# Side-chain preferences of a minibinder against a Microbulbifer SCP-2 protein

The target is an SCP-2 sterol transfer family protein from Microbulbifer.

Target sequence: MQLPDSVQERLRRIACSYPLARVQFSLPDACDFYVYVKGAPNDLEVVSEFGQTEEPALILVMANHTLSAILDGHLNARHAFLLGDVQYSGNTELAAALAGLFPAQSKEVSGL

Starting binder sequence: DMLELIIVITKNFVQEIREALPQFKQGVKNDIIEFLDEAIKLTKDPRDLRILKQFKKETLVELEEILAAN

Predicted starting complex, target first:
């Protein structure tokens, strides 16, 4: 499992609006993986699998360091889309929902 | 289409302010404005820029209405 628990919880919330949607992460400098949610509404499980899925609802393209920075909270996902650090193809509403799932830490202590 | 993504992201972001605790609403408003200002700086197409500036104006009105209701 590569995704943090907080990201998984937020993905479960999105799944209520986008059941069975598969999100492909395309990382030119790392292994591709895709993510989906399965299970009953009261017992949803986030699944990530290496490789490429057929008919993804959304494809996200980013460098591995961009993904890591987003997951760490060092890079605001909304701004990553604006700057082109994350590119997408597919469902725009799902992309926008994902952009809001990864909170940026406004008080990031980076060793200034 | 980046314009469409910006608009949908912003609408989702505005929904967050409706759900935020009262003491955090001003901070969320500030974050929304910052996002839109950055989007405006990065947008080069004059037609898209005009649309975004009008969208920002409308979004500010909505944000003030939301804050006034609380």
């Amino acid at each position: 499992m590569q995704l943090p628990d907080s990201v998984q919880e937020r993905l479960r919330r999105i799944a209520c609006s986008y059941p069975l949607a598969r999100v492909q992460f395309s990382l030119p400098d790392a292994c591709d993986f895709y993510v989906y949610v399965k299970g009953a509404p009261n017992d949803l499980e986030v699944v990530s699998e290496f490789g490429q899925t057929e008919e993804p609802a959304l494809i996200l393209v980013m460098a591995n360091h961009t993904l890591s920075a987003i997951l760490d909270g060092h890079l605001n996902a909304r701004h990553a889309f604006l700057l082109g650090d994350v590119q997408y193809s597919g469902n725009t509403e799902l992309a926008a929902a994902l952009a809001g799932l990864f909170p940026a830490q406004s008080k990031e202590v980076s060793g200034l | 289409d980046m314009l469409e993504l910006i608009i949908v992201i912003t609408k989702n972001f505005v929904q967050e302010i409706r759900e935020a605790l009262p003491q955090f609403k001003q901070g969320v408003k500030n974050d929304i404005i910052e996002f839109l200002d950055e989007a405006i700086k990065l947008t080069k197409d004059p037609r898209d820029l005009r649309i975004l500036k009008q969208f920002k104006k409308e979004t500010l009105v909505e944000l003030e209405e939301i804050l006034a209701a609380n």

All structures and binding effects described here, however plausible, are computed predictions rather than measurements.

## Helix contacts around target L82 and A96

The first step applies A39G/L42P to the starting design, which serves as the baseline until a variant outranks it. Both residues lie in the binder's second helix and rest against target L82. The pair is predicted to weaken binding greatly, and the variant cannot be placed reliably on the target. Glycine and proline both tend to destabilize helices, so the surface that meets L82 is probably disrupted, although the loss cannot be divided between them.

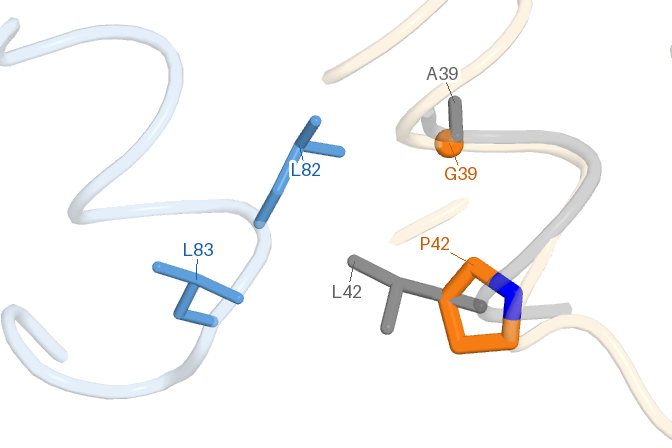
A39G/L42P overlaid on the baseline pose near target L82 and L83, with old side chains in gray, new ones in orange and target residues in blue. In every panel, a dashed line is a polar contact in that particular model; the text follows the consensus of the predictions, so the two can differ.

The next step, I9G, removes a side chain from the binder's first helix that touches target R78, A96 and A99. Predicted binding suffers severely, and no dependable bound arrangement emerges. Glycine likely leaves a gap in the nonpolar packing and also loosens the helix.

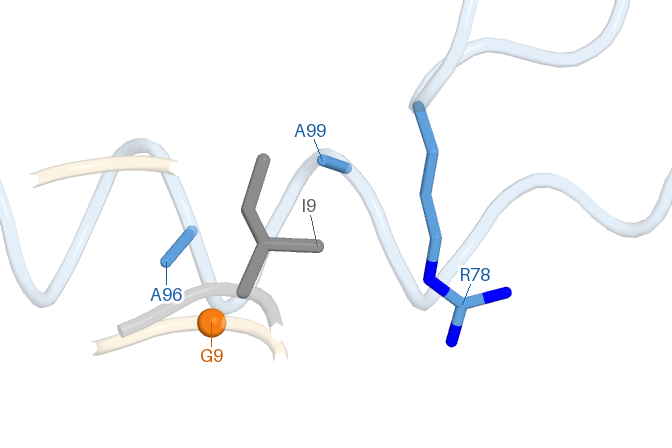
I9G overlaid on the baseline pose, with target R78, A96 and A99.

E4L/I9E changes the same isoleucine together with binder E4, which lies against target T92. With both applied, binding is expected to be much reduced, and the binder's position is again uncertain. Burying a carboxylate beside target A96 and A99 is a plausible cause, though a contribution from E4L cannot be excluded.

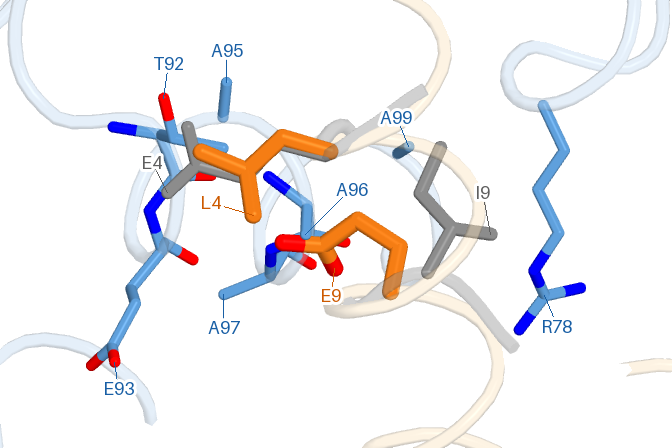
E4L/I9E overlaid on the baseline pose, with target residues including R78, T92, A96 and A99.

## Contacts with target R78 and T92

In E4T/E16Y, the substitutions replace the binder glutamate beside target T92 and the one that forms a salt bridge with target R78. In short, the prediction is far worse. No trustworthy complex is available to inspect, but tyrosine cannot supply the negative charge that paired with R78, which may account for part of the loss.

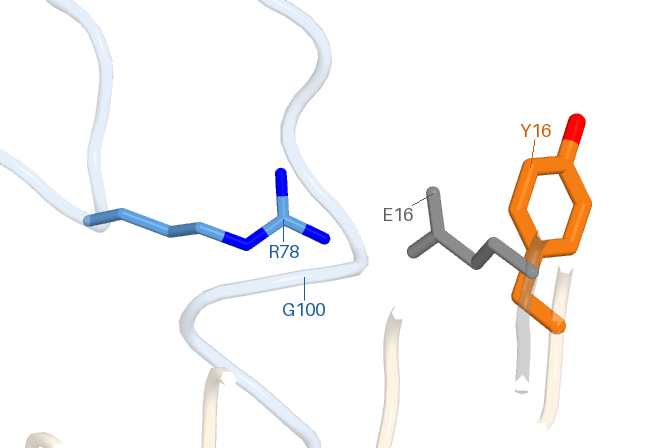
E16Y overlaid on the baseline pose, with target R78 and G100.

E16N/F35Y alters that salt-bridging glutamate along with binder F35, a second-helix residue lying against target R78 and L82. The combination sharply weakens modelled binding. N16 makes no persistent contact, while Y35 keeps both neighbours and adds target H79. The binder also shifts, drawing its L5 away from target T92, A95 and A96. This step and the previous one suggest that E16 helps hold the binder in register, although neither changes it alone.

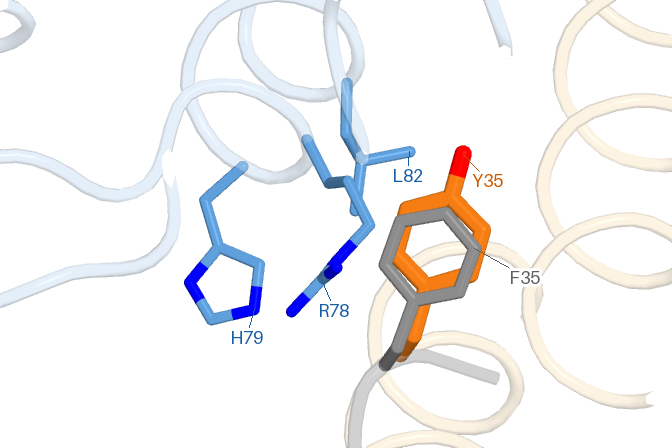
F35Y with target R78, H79 and L82.

E4Q exchanges the binder glutamate on target T92 for its neutral amide. Predicted binding is essentially unaffected, and the baseline stays. Q4 only grazes T92, which implies that neither the negative charge nor the packing of E4 contributes much.

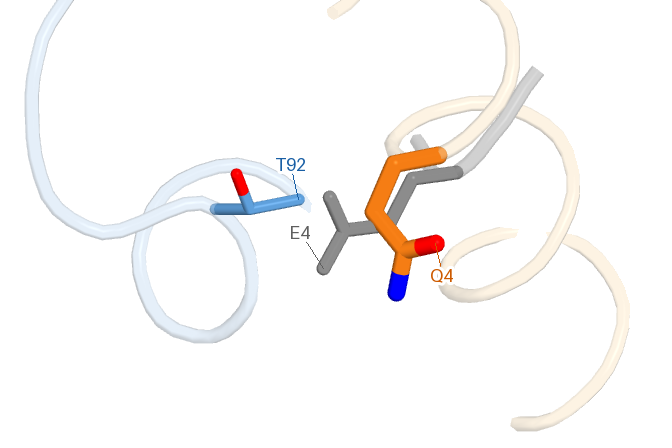
E4Q with target T92.

F13W/F35V enlarges binder F13, which leans on target R78 from the first helix, and shrinks binder F35, which meets R78 and L82. With these substitutions, computed binding is greatly reduced and no convincing placement is found. Tryptophan may crowd the arginine, valine may leave a hollow beside it, or both may happen.

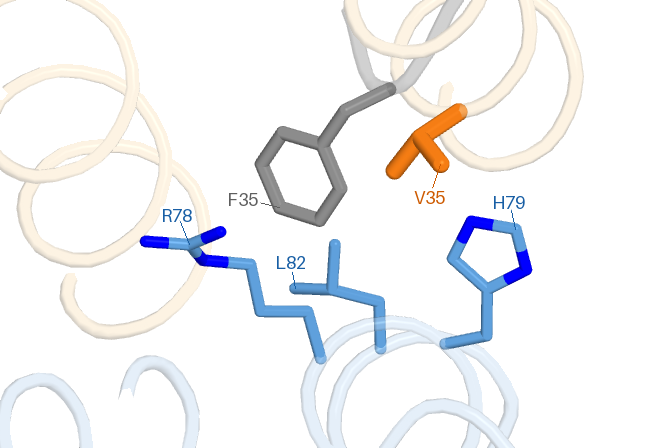
F35V with target R78, H79 and L82.

E4R/F13M reverses the charge of the binder residue on target T92 and replaces the ring on target R78 with a flexible chain. In a word, the prediction is better, and both substitutions enter the baseline. R4 still touches T92 and gains a salt bridge to target E93, while M13 keeps the R78 contact and binder I9 loses target A99. The new charge pair is an attractive explanation, but methionine may share the credit.

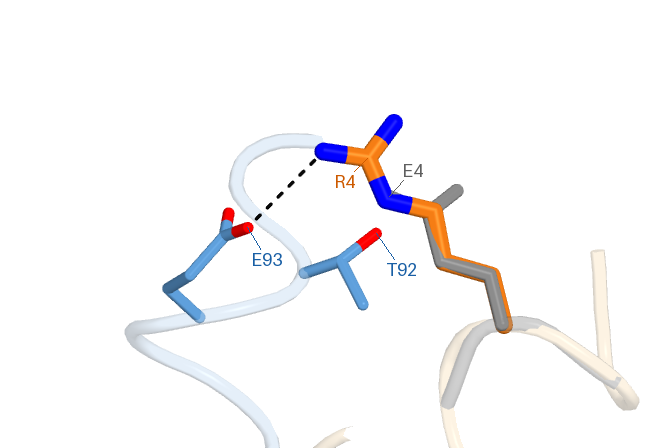
E4R with target T92 and E93.

## The target Y88 patch and binder position 35

L5A/F35Y shortens binder L5, which nestles among target F81, Y88, T92, A95 and A96, and adds a hydroxyl to the binder ring on target R78 and L82. The pair leaves predicted binding about as it is and is not carried forward. A5 reaches only Y88, and binder L42 loses target L83. However, Y35 keeps its packing and hydrogen-bonds to the R78 backbone, and binder I9 now meets F81. These gains may offset the losses, so the result does not show that L5 is dispensable.

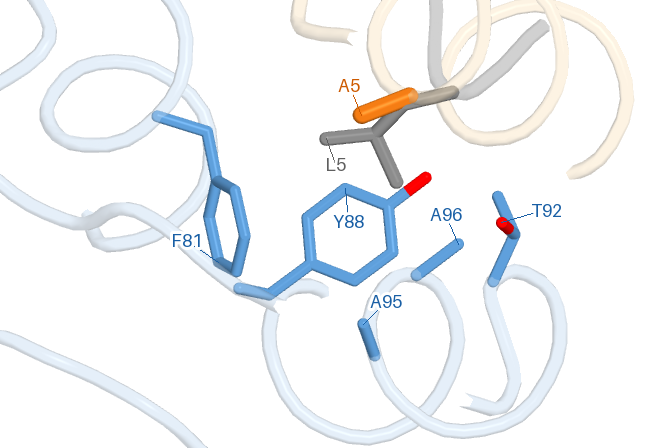
L5A with target F81, Y88, T92, A95 and A96.

F35L replaces the same ring on target R78 and L82 with a smaller aliphatic group. Here modelled binding suffers. L35 merely brushes target H79 and L82, while binder E38 and L42 lose their contacts with target H79 and L83, respectively. Hydrophobicity alone appears insufficient, and the reach and flat face of the ring probably help seat the second helix.

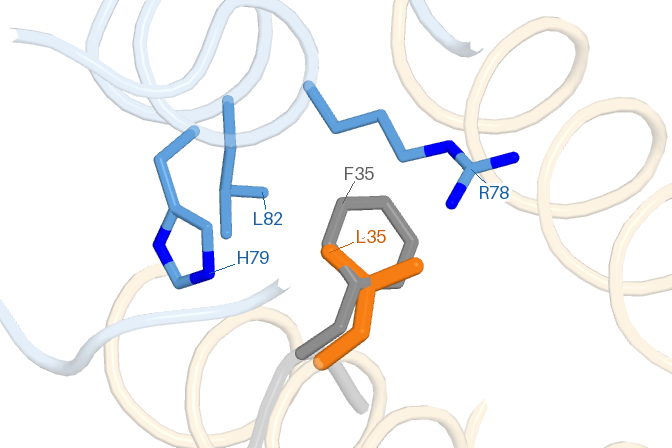
F35L with target R78, H79 and L82.

D1S changes the binder's N-terminal loop residue, which makes only glancing contact with target Y88. With D1S applied, predicted binding is enhanced, and serine joins the baseline. S1 forms a backbone hydrogen bond with Y88, a strand residue. A small, uncharged side chain may let the terminus approach closely enough to make this bond.

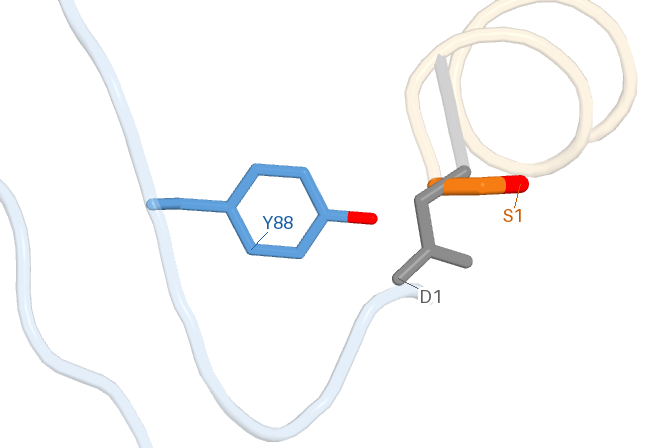
D1S with target Y88.

L21S/F35N alters binder L21, a loop residue without lasting target contact, and binder F35, which in this baseline touches target R78, H79 and L82. Put simply, the computed result is worse. S21 stays off the target, N35 scarcely reaches L82, and binder A39 loses L82. A short polar amide is probably a poor replacement for the ring, in line with F35L, although an effect of L21S on the fold is possible.

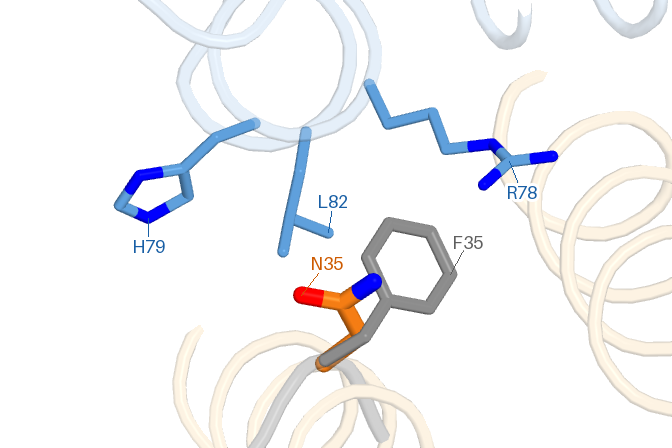
F35N with target R78, H79 and L82.

## The periphery near target K107

D31K reverses the charge of a second-helix binder aspartate that forms a salt bridge with target K107. The substitution is predicted to weaken binding. K31 finds no stable partner, and binder V8 loses contact with target T92. The cost could reflect either the missing bridge or the arrival of a positive charge near the target lysine.

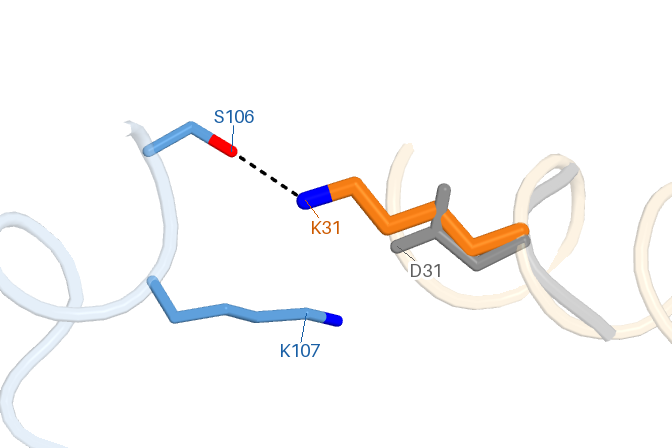
D31K with target S106 and K107.

L21K/D31E places lysine at the binder's noncontacting loop position and lengthens the acid paired with target K107. Predicted binding is largely unaffected, and the baseline is retained. Neither new residue contacts the target consistently. Since the bridge disappears here without evident cost, charge repulsion becomes the likelier explanation for D31K, provided L21K is not masking a loss.

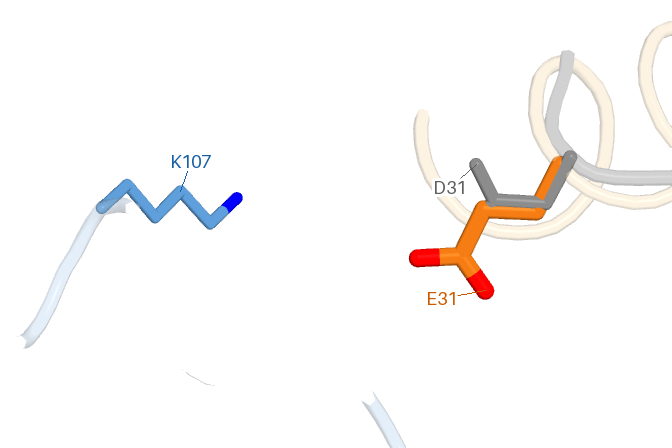
D31E with target K107.

## Packing around target R78, F81 and L82

F35V/E38N replaces the binder ring on target R78, H79 and L82, together with binder E38, which rests on L82 a helical turn further along. With the pair applied, binding is expected to fall steeply. V35 only skims L82, N38 hardly meets H79, and binder A39 loses L82. The shorter side chains apparently cannot cover this surface, consistent with the decline in every variant lacking a ring at position 35.

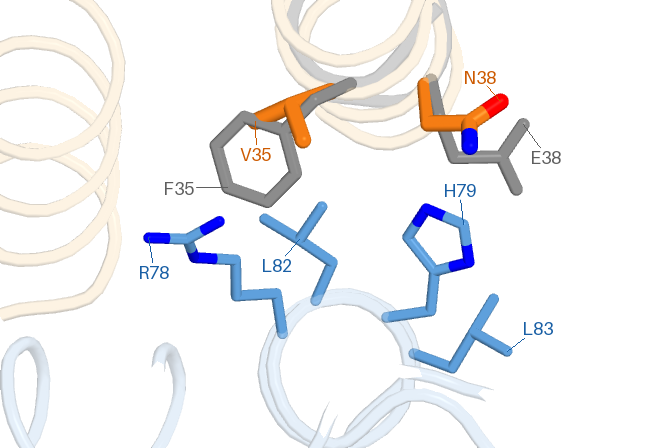
F35V/E38N with target R78, H79, L82 and L83.

M13Y puts an aromatic ring in place of the binder methionine lying on target R78. The predicted outcome is worse. Y13 maintains that contact and binder I9 regains target A99, but binder S1 loses its hydrogen bond to target Y88. The rigid ring may subtly reposition the first helix, though the contacts do not establish a cause.

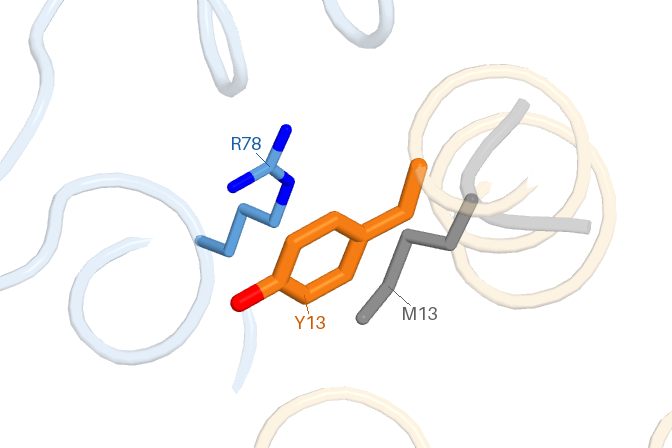
M13Y with target R78.

L5V/E38V introduces valine at binder L5, which touches target F81, Y88, T92, A95 and A96, and at binder E38, which touches target L82. Together they weaken modelled binding. V38 keeps L82, but V5 gives up F81 and A95, and the salt bridge from binder R4 to target E93 is lost. Side-chain size at position 5 cannot be the whole explanation, since alanine is tolerated there alongside F35Y. The missing bridge, or the modest helix propensity of β-branched valine, may also matter.

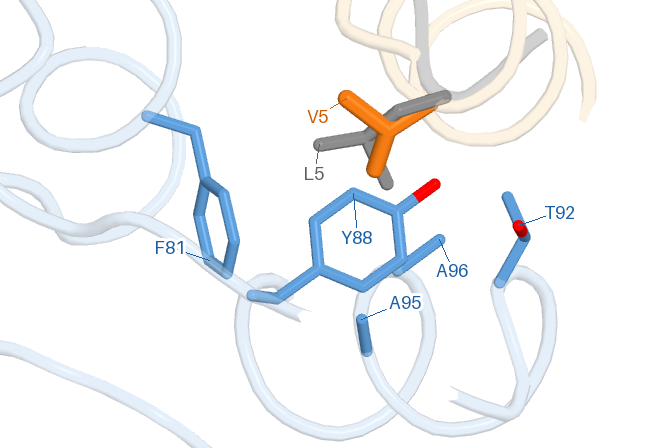
L5V with target F81, Y88, T92, A95 and A96.

I9M/E38L changes binder I9, now resting on target R78 and A96, and the binder glutamate on target L82. Predicted binding improves, and both substitutions are kept. M9 adds target F81 to the existing contacts, and L38 spans target H79 and L82. Binder M2 also reaches L82 and binder R4 hydrogen-bonds to target T92, while binder S1 loses its bond to target Y88 and binder L5 loses target A95. Broader nonpolar packing plausibly outweighs these losses, but neither substitution can be credited separately.

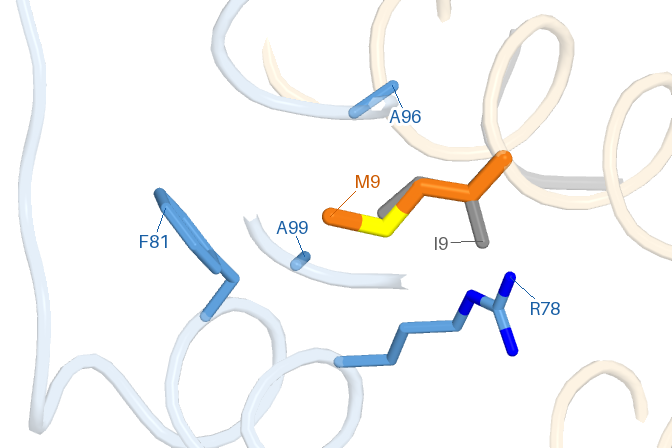
I9M with target R78, F81, A96 and A99.

## The interface as a whole

The best design carries D1S/E4R/I9M/F13M/E38L. It is predicted to be far better than the starting design, and its interface is modelled with confidence.

Final binder sequence: SMLRLIIVMTKNMVQEIREALPQFKQGVKNDIIEFLDLAIKLTKDPRDLRILKQFKKETLVELEEILAAN

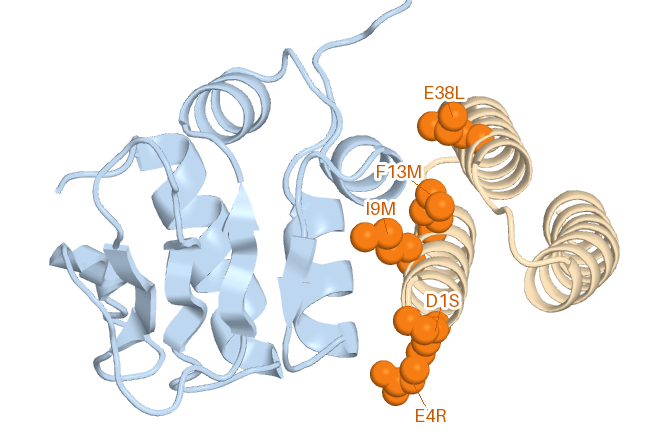
The whole final complex, with the target in pale blue, the binder in pale orange and side chains that differ from the start as orange spheres.

The predictions favor a largely nonpolar face built from two binder helices. On the first, L5, V8 and M9 together cover target F81, Y88, T92, E93 and A96. Position 9 appears to need a substantial hydrophobic side chain, and at position 13 methionine is preferred to tyrosine against target R78. Complementary charges flank this face, with binder E16 paired to target R78 and binder R4 to target E93, although neither pair is tested in isolation.

On the second helix, the predictions favor an aromatic ring at position 35 against target R78 and L82. Binder L38, A39 and L42 surround L82 with further nonpolar groups, assisted by M2 and I6 from the first helix. At the binder's N terminus, serine is preferred to aspartate.

In the binder, the predictions argue against glycine at position 9, smaller nonaromatic residues at position 35 and lysine at position 31. On the less direct evidence of paired substitutions, they also discourage an acid at position 9, the removal of E16, valines at positions 5 and 38, and helix-breaking residues opposite target L82.